# Shaping a minibinder for a Herbaspirillum phosphopantetheine-binding protein

A serine in an Asp-Ser-Leu motif, the usual attachment point for a carrier protein's phosphopantetheine arm, marks the site studied here. The target is a phosphopantetheine-binding protein from Herbaspirillum, and a 66-residue minibinder meets it with two helices.

Target sequence: MEWINIINEVVPYTMGGARNGVKLTGEEESFYDVGLDSLDVAALSVYLCEVLAVPPSVERNGDLGNIADMIAFLDQHAVRRNLTVPQIRALLD

Starting binder: MKRKRRLRKELEEKIEEERKSADNEQEEAAKKAESPEEAEKIKEEIAEYYFNAIRELRRAALELLQ

Predicted structure:
């Protein structure tokens, strides 16, 4: 599954993502331009690191301003790969 | 099963409380900041605190669900 699709499955677990029906369409978008605020990005970072088993030593708030930077971080540090939508939901529900 | 639902509800409530606190702190910081750059730096610090707080809340709750 592509990183953008994984992020879109997690976005509804943030308060702003759920309230605004946020859907990401490309890597060049800023999280803030699509209706997320800094607290939504913080929550998004927690949930993505949890789902992808990012090691605690490199875990951080992904306040990077754009989706491409988030994708690069996840691509470098994610341990759990090849997740399905049901697996993502089971980890967060 | 009822224990699992109660823990999820408690977790959601605690995260919501942290969100409200962080929202208020960011609003107060914006009022006190001397510049837009200072406001953004303080908001980022508050967001970092929020990140750590909800991470710890989720870890604690998931540990209890084991």
């Amino acid at each position: 599954m592509e990183w953008i699709n994984i992020i879109n499955e997690v976005v509804p677990y943030t308060m702003g993502g759920a309230r605004n029906g946020v859907k990401l369409t490309g890597e060049e978008e800023s999280f803030y331009d699509v209706g997320l605020d800094s607290l939504d990005v913080a929550a998004l970072s927690v949930y993505l690191c949890e789902v992808l088993a990012v090691p605690p030593s490199v875990e951080r708030n992904g306040d990077l301003g754009n989706i491409a930077d988030m994708i690069a971080f996840l691509d470098q540090h994610a341990v759990r790969r090849n997740l399905t939508v049901p697996q993502i939901r089971a980890l967060l529900d | 099963m009822k224990r699992k639902r109660r823990l999820r509800k408690e977790l959601e409530e605690k995260i919501e409380e942290e969100r409200k606190s962080a929202d208020n702190e960011q609003e107060e910081a914006a009022k006190k900041a001397e510049s837009p750059e200072e406001a953004e730096k303080i908001k980022e610090e508050i967001a970092e605190y929020y990140f750590n707080a909800i991470r710890e809340l989720r870890r604690a709750a998931l540990e209890l669900l084991q």

Every structure and outcome here reflects a computed view of the interface, and none is measured. Each step mutates the best design so far. Residues belong to the binder unless marked as the target's.

## Step 1

Arg19 lies against target Met15 and Leu39 and forms salt bridges with target Asp37 and Asp40. Asp23 sits near target Asp37, while Ile15 and Glu44 make only glancing contact. What does Ile15Val/Arg19Val/Asp23Glu/Glu44Lys do?

It scores far below the start, with no reliable placement on the target. Losing the arginine's salt bridges is a plausible cause, though no mutation is isolated.

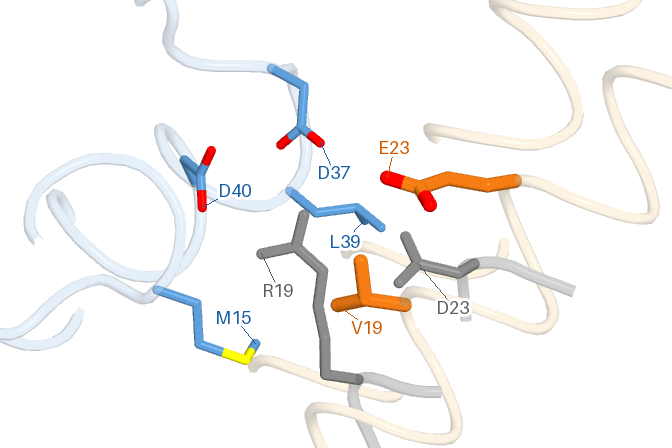
Arg19Val/Asp23Glu, with old side chains gray, new ones orange, and target Met15, Asp37, Leu39 and Asp40 blue. Here and below, any dashes link polar atoms that lie close in one sampled model; a bond that most other predictions lack is treated as absent in the text.

## Step 2

Arg19, Gln26 and Tyr50 surround target Leu39, Gln26 hydrogen-bonds to target Ser38, and Phe51 covers a patch around target Ala42 and Val46. How does Arg19Gln/Gln26Val/Tyr50His/Phe51His fare?

It ranks much lower, and its docking is uncertain. The smaller, more polar histidines may cover these nonpolar surfaces poorly, and glutamine lacks arginine's charge.

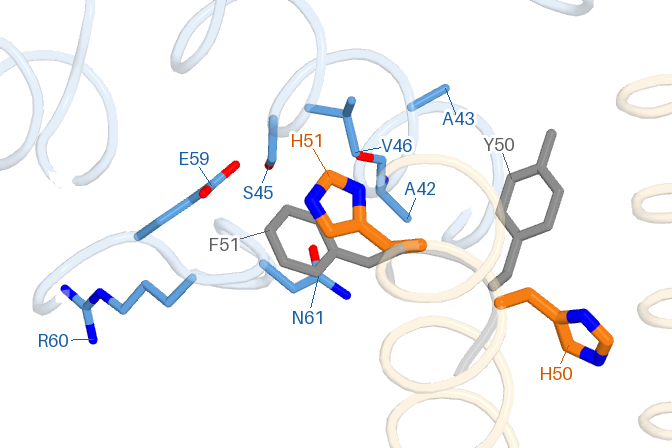
Phe51His/Tyr50His laid onto the earlier pose, near target Ala42, Ala43 and Val46.

## Step 3

Glu16 rests on target Met15, and Ile54 on target Ala43 and Val46. What follows from Glu16Arg/Ile54Met?

The pair is predicted to destabilize the complex. Met54 additionally reaches target Tyr47, but Arg16 finds no lasting partner and Arg55 leaves target Val46. Either mutation could be responsible.

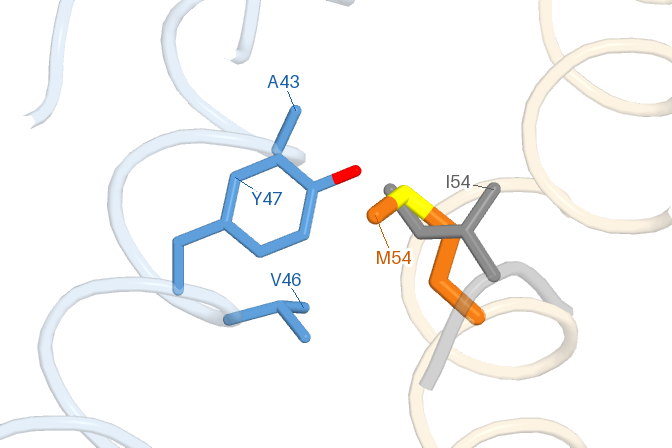
Ile54Met beside target Ala43, Val46 and Tyr47.

## Step 4

Arg58 lies along target Tyr47 and pairs with target Glu50, while Ala22 touches target Leu39. What happens when they change with Asp23 and Phe51, in Ala22Met/Asp23Leu/Phe51Met/Arg58His?

The variant is far inferior by the score and cannot be placed with confidence. Histidine, shorter and mostly uncharged, probably cannot sustain the salt bridge, although the other mutations may contribute.

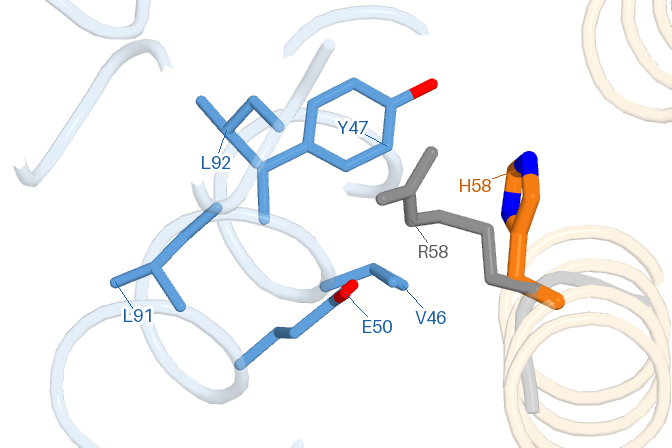
Arg58His laid onto the earlier pose, near target Tyr47, Glu50 and Leu92.

## Step 5

Arg8 hydrogen-bonds to the backbone of target Asp93, and Leu62 grazes target Glu50, Arg58's partner. Where does Arg8His/Gln26Leu/Arg58His/Leu62Tyr rank?

It ranks far lower, without a dependable pose. Disrupting polar contacts at both ends of the site may explain this.

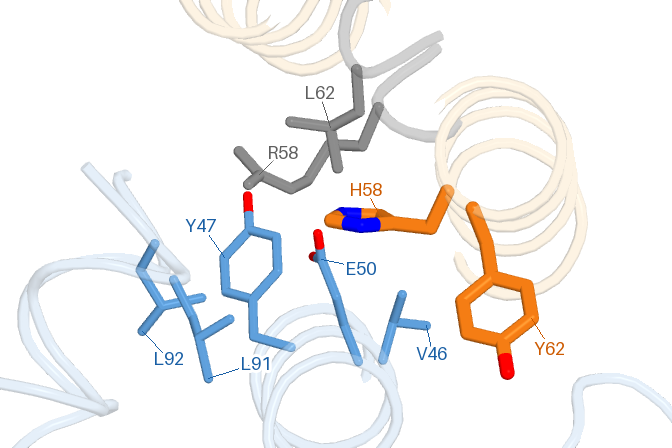
Arg58His/Leu62Tyr near target Tyr47, Glu50 and Leu91.

## Step 6

Glu16 and Arg19 both touch target Met15, and the arginine spans target Asp37 and Asp40. What is the effect of Glu16Ala/Arg19Lys?

It scores far below the start. Lys19 keeps target Leu39 and Asp40 but misses target Asp37, and neither new residue holds target Met15. Lysine's single amino group seems a poor substitute for arginine's broad guanidinium.

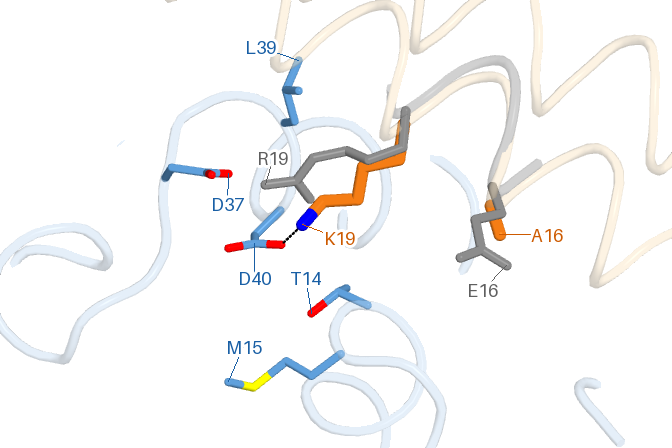
Arg19Lys/Glu16Ala with target Met15, Asp37, Leu39 and Asp40.

## Step 7

Tyr50, Ile54 and Arg58 run along target Leu39, Val46 and Tyr47, and Ile15 brushes target Met15. How does Ile15Val/Tyr50Asp/Ile54Val/Arg58Tyr compare?

It is predicted to destabilize the complex greatly, leaving the arrangement unresolved. Adding a negative charge and removing a positive one probably suits this acidic site badly.

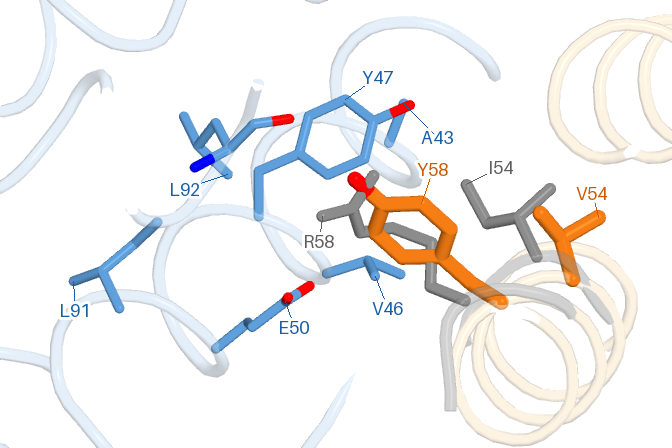
Arg58Tyr/Ile54Val laid onto the earlier pose, near target Val46, Tyr47 and Glu50.

## Step 8

Arg8 meets target Asp93, Ala22 meets target Leu39, Leu62 skims target Glu50, and Leu64 has no regular partner. What comes of Arg8Lys/Ala22Ser/Leu62Tyr/Leu64Glu?

The design ranks much lower, and no trustworthy pose is available to explain why. Polar serine beside the target's leucine is one possibility, and disturbed packing within the binder is another.

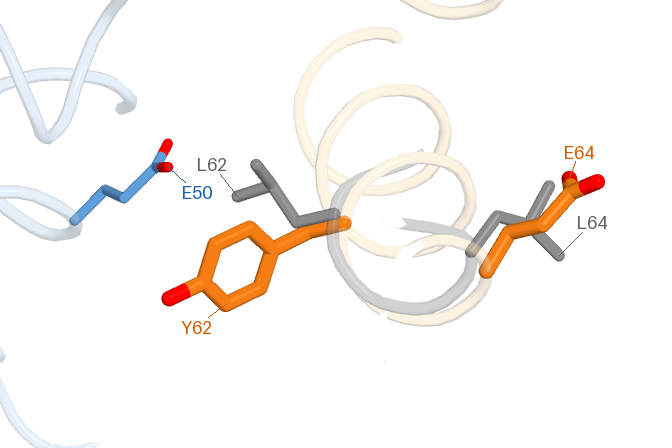
Leu62Tyr/Leu64Glu laid onto the earlier pose, with target Glu50.

## Step 9

Asp23 faces the like charge of target Asp37, Ala39 is outside the interface, and Phe51 and Ile54 share target Val46. What does Asp23Ala/Ala39Gly/Phe51Trp/Ile54Val bring?

It scores about level with the start and is not kept. Trp51 covers much the same patch and hydrogen-bonds to target Ser45, Val54 touches target Val46 and Tyr47, and Ala23 removes the like charge. The mutations may each be tolerated, or their effects may cancel.

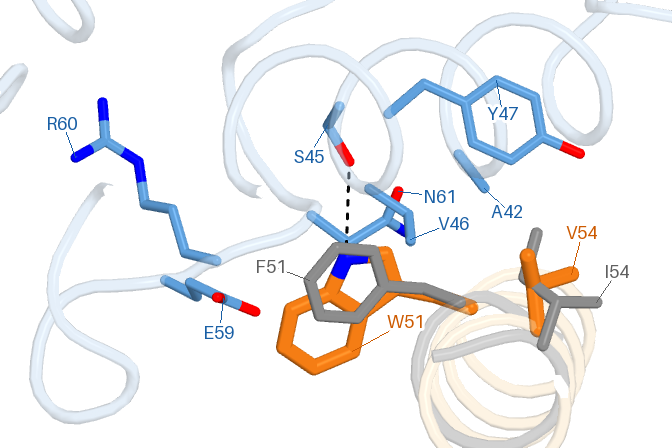
Phe51Trp/Ile54Val with target Ala42, Ser45, Val46 and Tyr47.

## Step 10

Glu16, Ala22, Ala47 and Phe51 contact target Met15, Leu39, Ser38 and Val46, respectively. How does Glu16Phe/Ala22Phe/Ala47Tyr/Phe51Asp do?

By the score it is far inferior, with no clear docking. Rings may crowd the spaces the alanines occupy, and aspartate would bring a like charge near target Glu59.

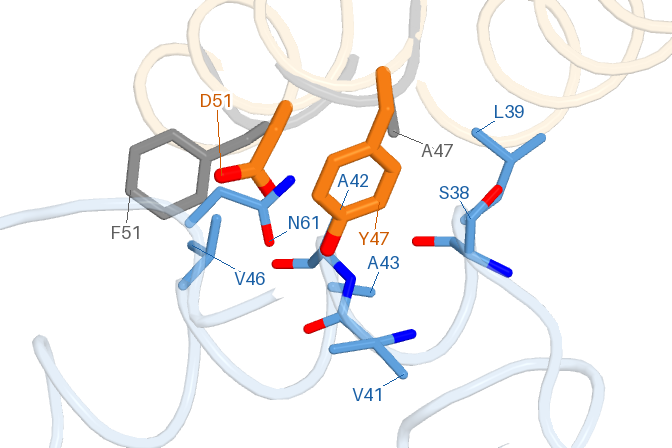
Phe51Asp/Ala47Tyr laid onto the earlier pose, near target Ser38, Ala42 and Val46.

## Step 11

Arg8 holds target Asp93, while Glu16, Tyr50 and Ile54 lie on target Met15, Leu39 and Val46. What results from Arg8Leu/Glu16Lys/Tyr50Phe/Ile54Tyr?

The variant ranks far lower and docks differently. Leu8 now occupies target Ala43, Val46 and Tyr47, Tyr54 only grazes target Met15, and Lys16 and Phe50 disengage. Tyrosine may be too bulky for the isoleucine's original seat.

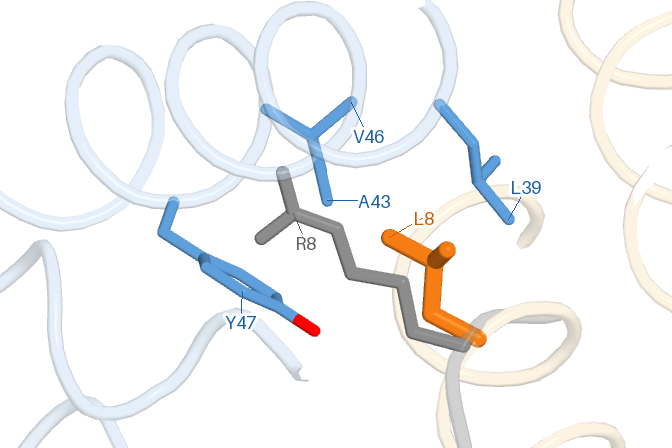
Arg8Leu with target Ala43, Val46 and Tyr47, the old binder laid onto the new pose.

## Step 12

Arg19 and Tyr50 both lean on target Leu39. Where does Arg19Phe/Tyr50Lys land?

It scores far below the start, with its position in doubt. Phenylalanine cannot form salt bridges with the target's aspartates, and lysine probably shields the leucine less well than a ring.

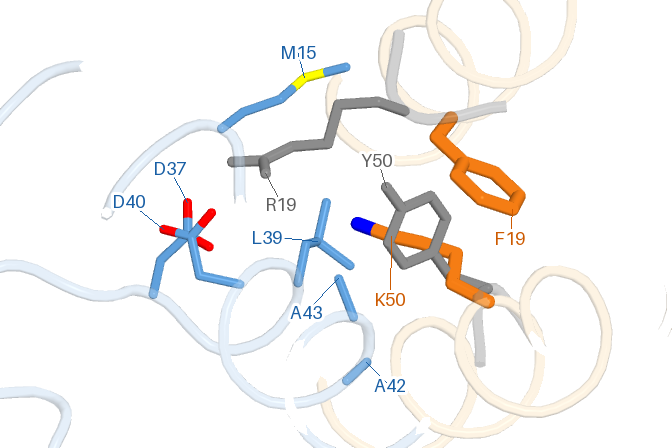
Arg19Phe/Tyr50Lys laid onto the earlier pose, near target Asp37, Leu39 and Asp40.

## Step 13

Arg55 touches target Val46 and Glu59, Glu48 brushes target Asn61, and Arg19 and Gln26 flank target Leu39. What does Arg19Thr/Gln26Asp/Glu48Met/Arg55Glu do?

A large destabilization is predicted, and no convincing pose emerges. The binder becomes more negative, so repulsion from the acidic site is a likely factor.

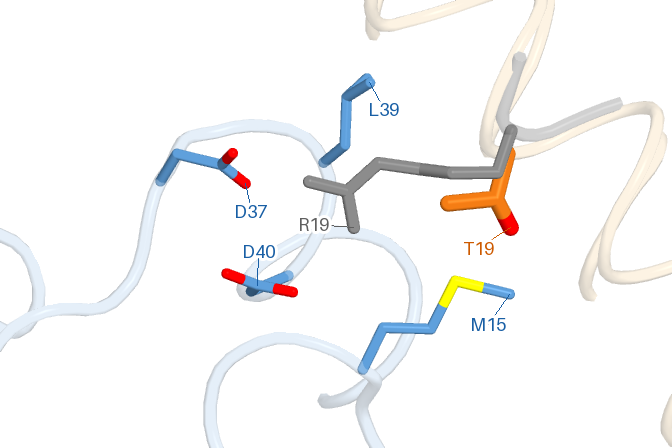
Arg19Thr laid onto the earlier pose, near target Met15, Asp37 and Asp40.

## Step 14

Arg8 bonds to the backbone of target Asp93, and Leu62 only just reaches target Glu50. How does Arg8Lys/Leu62Lys fare?

It scores above the start and becomes the best design so far. Lys62 forms a salt bridge with target Glu50, while Lys8 retains only light contact with target Asp93. The new charge pair is an attractive explanation, but the mutations are not tested separately.

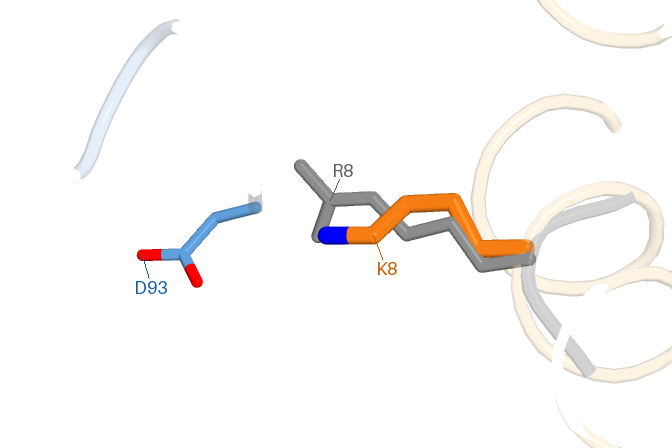
Arg8Lys beside target Asp93.

## Step 15

Glu48 skims target Asn61 and Gly62, while Glu12, Glu38 and Asn52 have no persistent target partners. What follows from Glu12Lys/Glu38Asp/Glu48Ser/Asn52Asp?

It ranks higher than the step 14 design, and all four mutations carry forward. None of the new residues engages the target steadily. Arg58 trades a backbone hydrogen bond to target Leu92 for packing against it, and Ile54 leaves target Ala43. These contacts do not clearly explain the gain.

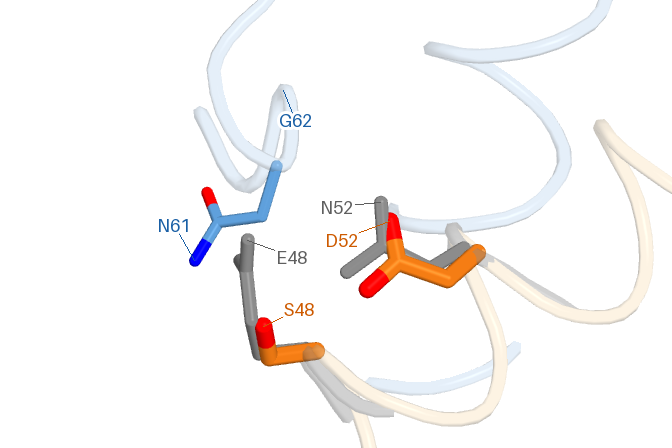
Glu48Ser/Asn52Asp with target Asn61 and Gly62.

## Step 16

Arg19 still bridges target Asp37 and Asp40, whereas Lys20 makes no lasting contact. What is the effect of Arg19Lys/Lys20Gln?

The pair scores below the best design so far. As in step 6, Lys19 misses target Asp37 and Met15, and here the unchanged Glu16 also loses that methionine. The repeated pattern suggests that arginine's shape matters as well as its charge.

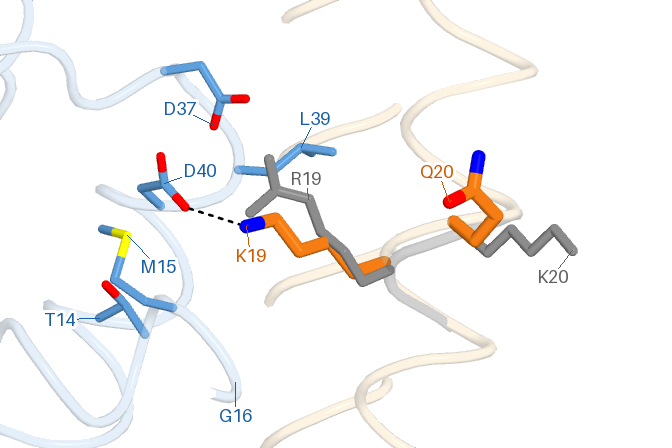
Arg19Lys/Lys20Gln with target Met15, Asp37, Leu39 and Asp40.

## Step 17

Ile15 grazes target Met15 and Tyr47, Gln26 bonds to target Ser38, and Phe51 and Arg55 share target Val46 and Glu59. How does Ile15Phe/Gln26Leu/Phe51His/Arg55Lys compare?

It is inferior by the score. Lys55 preserves the salt bridge to target Glu59, but Leu26 gives up the hydrogen bond and His51 loses target Ser45 and Arg60. Those losses may together account for the drop.

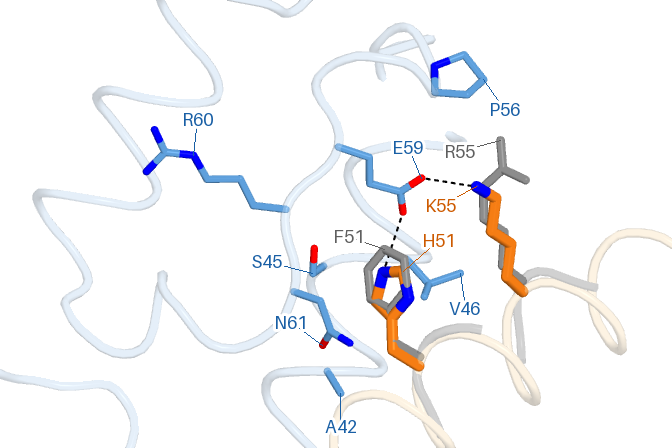
Phe51His/Arg55Lys with target Ala42, Ser45, Val46 and Glu59.

## Step 18

Tyr50 covers target Leu39, and Phe51 sits among target Ala42, Ser45, Val46, Glu59 and Arg60. What happens with Tyr50Arg/Phe51Tyr?

The variant ranks far lower and lacks a reliable pose. Arginine may suit the leucine poorly, or the added hydroxyl may be awkward to bury. Size alone at position 51 seems unlikely, given the tryptophan in step 9.

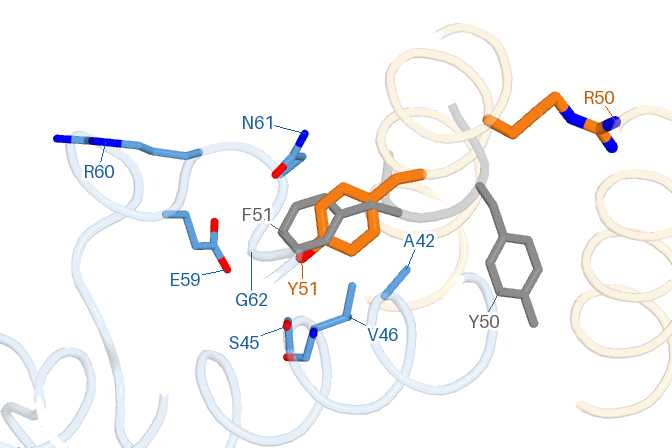
Phe51Tyr/Tyr50Arg laid onto the earlier pose, near target Ala42, Val46 and Glu59.

## Step 19

Glu16 rests against target Met15, and Lys62 pairs with target Glu50. Where does Glu16Arg/Lys62Phe rank?

It roughly ties with the best design so far and is not adopted. The binder shifts: Phe62 meets target Pro56, Arg16 brushes target Tyr47, Lys8 pairs with target Glu50, and Lys12 bonds to the backbone of target Leu91. These contacts may offset the lost ones.

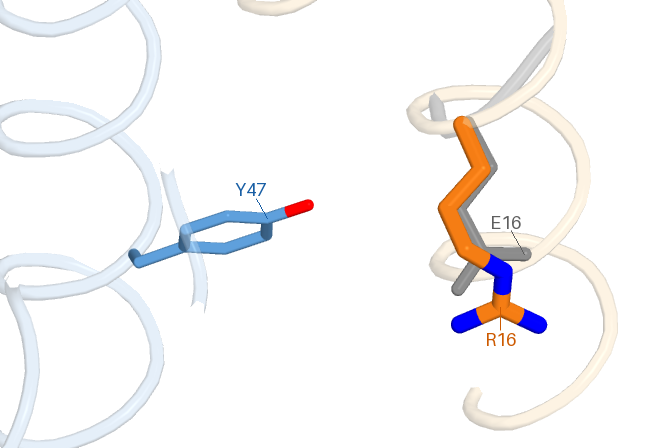
Glu16Arg with target Tyr47, the old binder laid onto the new pose.

## What this target wants

The best design overall comes from step 15. It carries Arg8Lys/Glu12Lys/Glu38Asp/Glu48Ser/Asn52Asp/Leu62Lys, ranks higher than the start and has a confidently predicted interface.

Final binder: MKRKRRLKKELKEKIEEERKSADNEQEEAAKKAESPEDAEKIKEEIASYYFDAIRELRRAAKELLQ

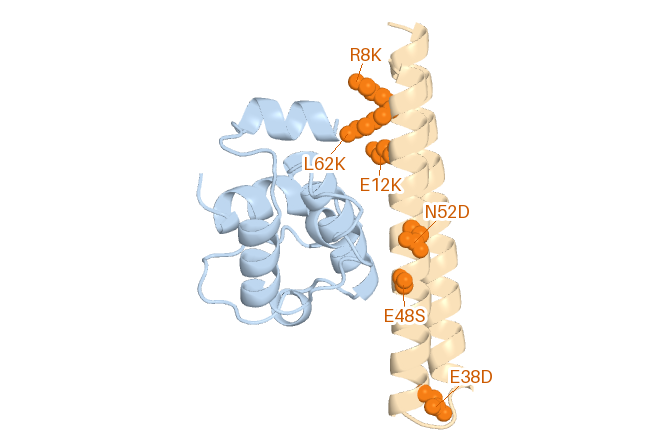
The final complex, with the target pale blue, the binder pale orange and side chains that differ from the start as orange spheres.

The predictions favor a nonpolar center bordered by positive charges. In the center, they favor aromatic Tyr50 on target Leu39, Phe51 or perhaps tryptophan over target Ala42 and Val46, and a compact, branched residue at 54. Small Ala22 and Ala47 and hydrogen-bonding Gln26 complete the fit around target Ser38 and Leu39.

At the border, the clearest preference is for Arg19 between target Asp37 and Asp40, since every variant replacing it ranks lower, even with lysine. Arg55 pairs with target Glu59, and Arg58 and Lys62 with target Glu50, although Lys62 appears replaceable when the pose shifts.

The predictions disfavor charged residues at 50 or 51, histidine at 51, bulky rings at 22, 47 or 54, loss of Arg58, and new acidic residues facing the target's own. Because the mutations always come in groups, each single-position preference remains an inference.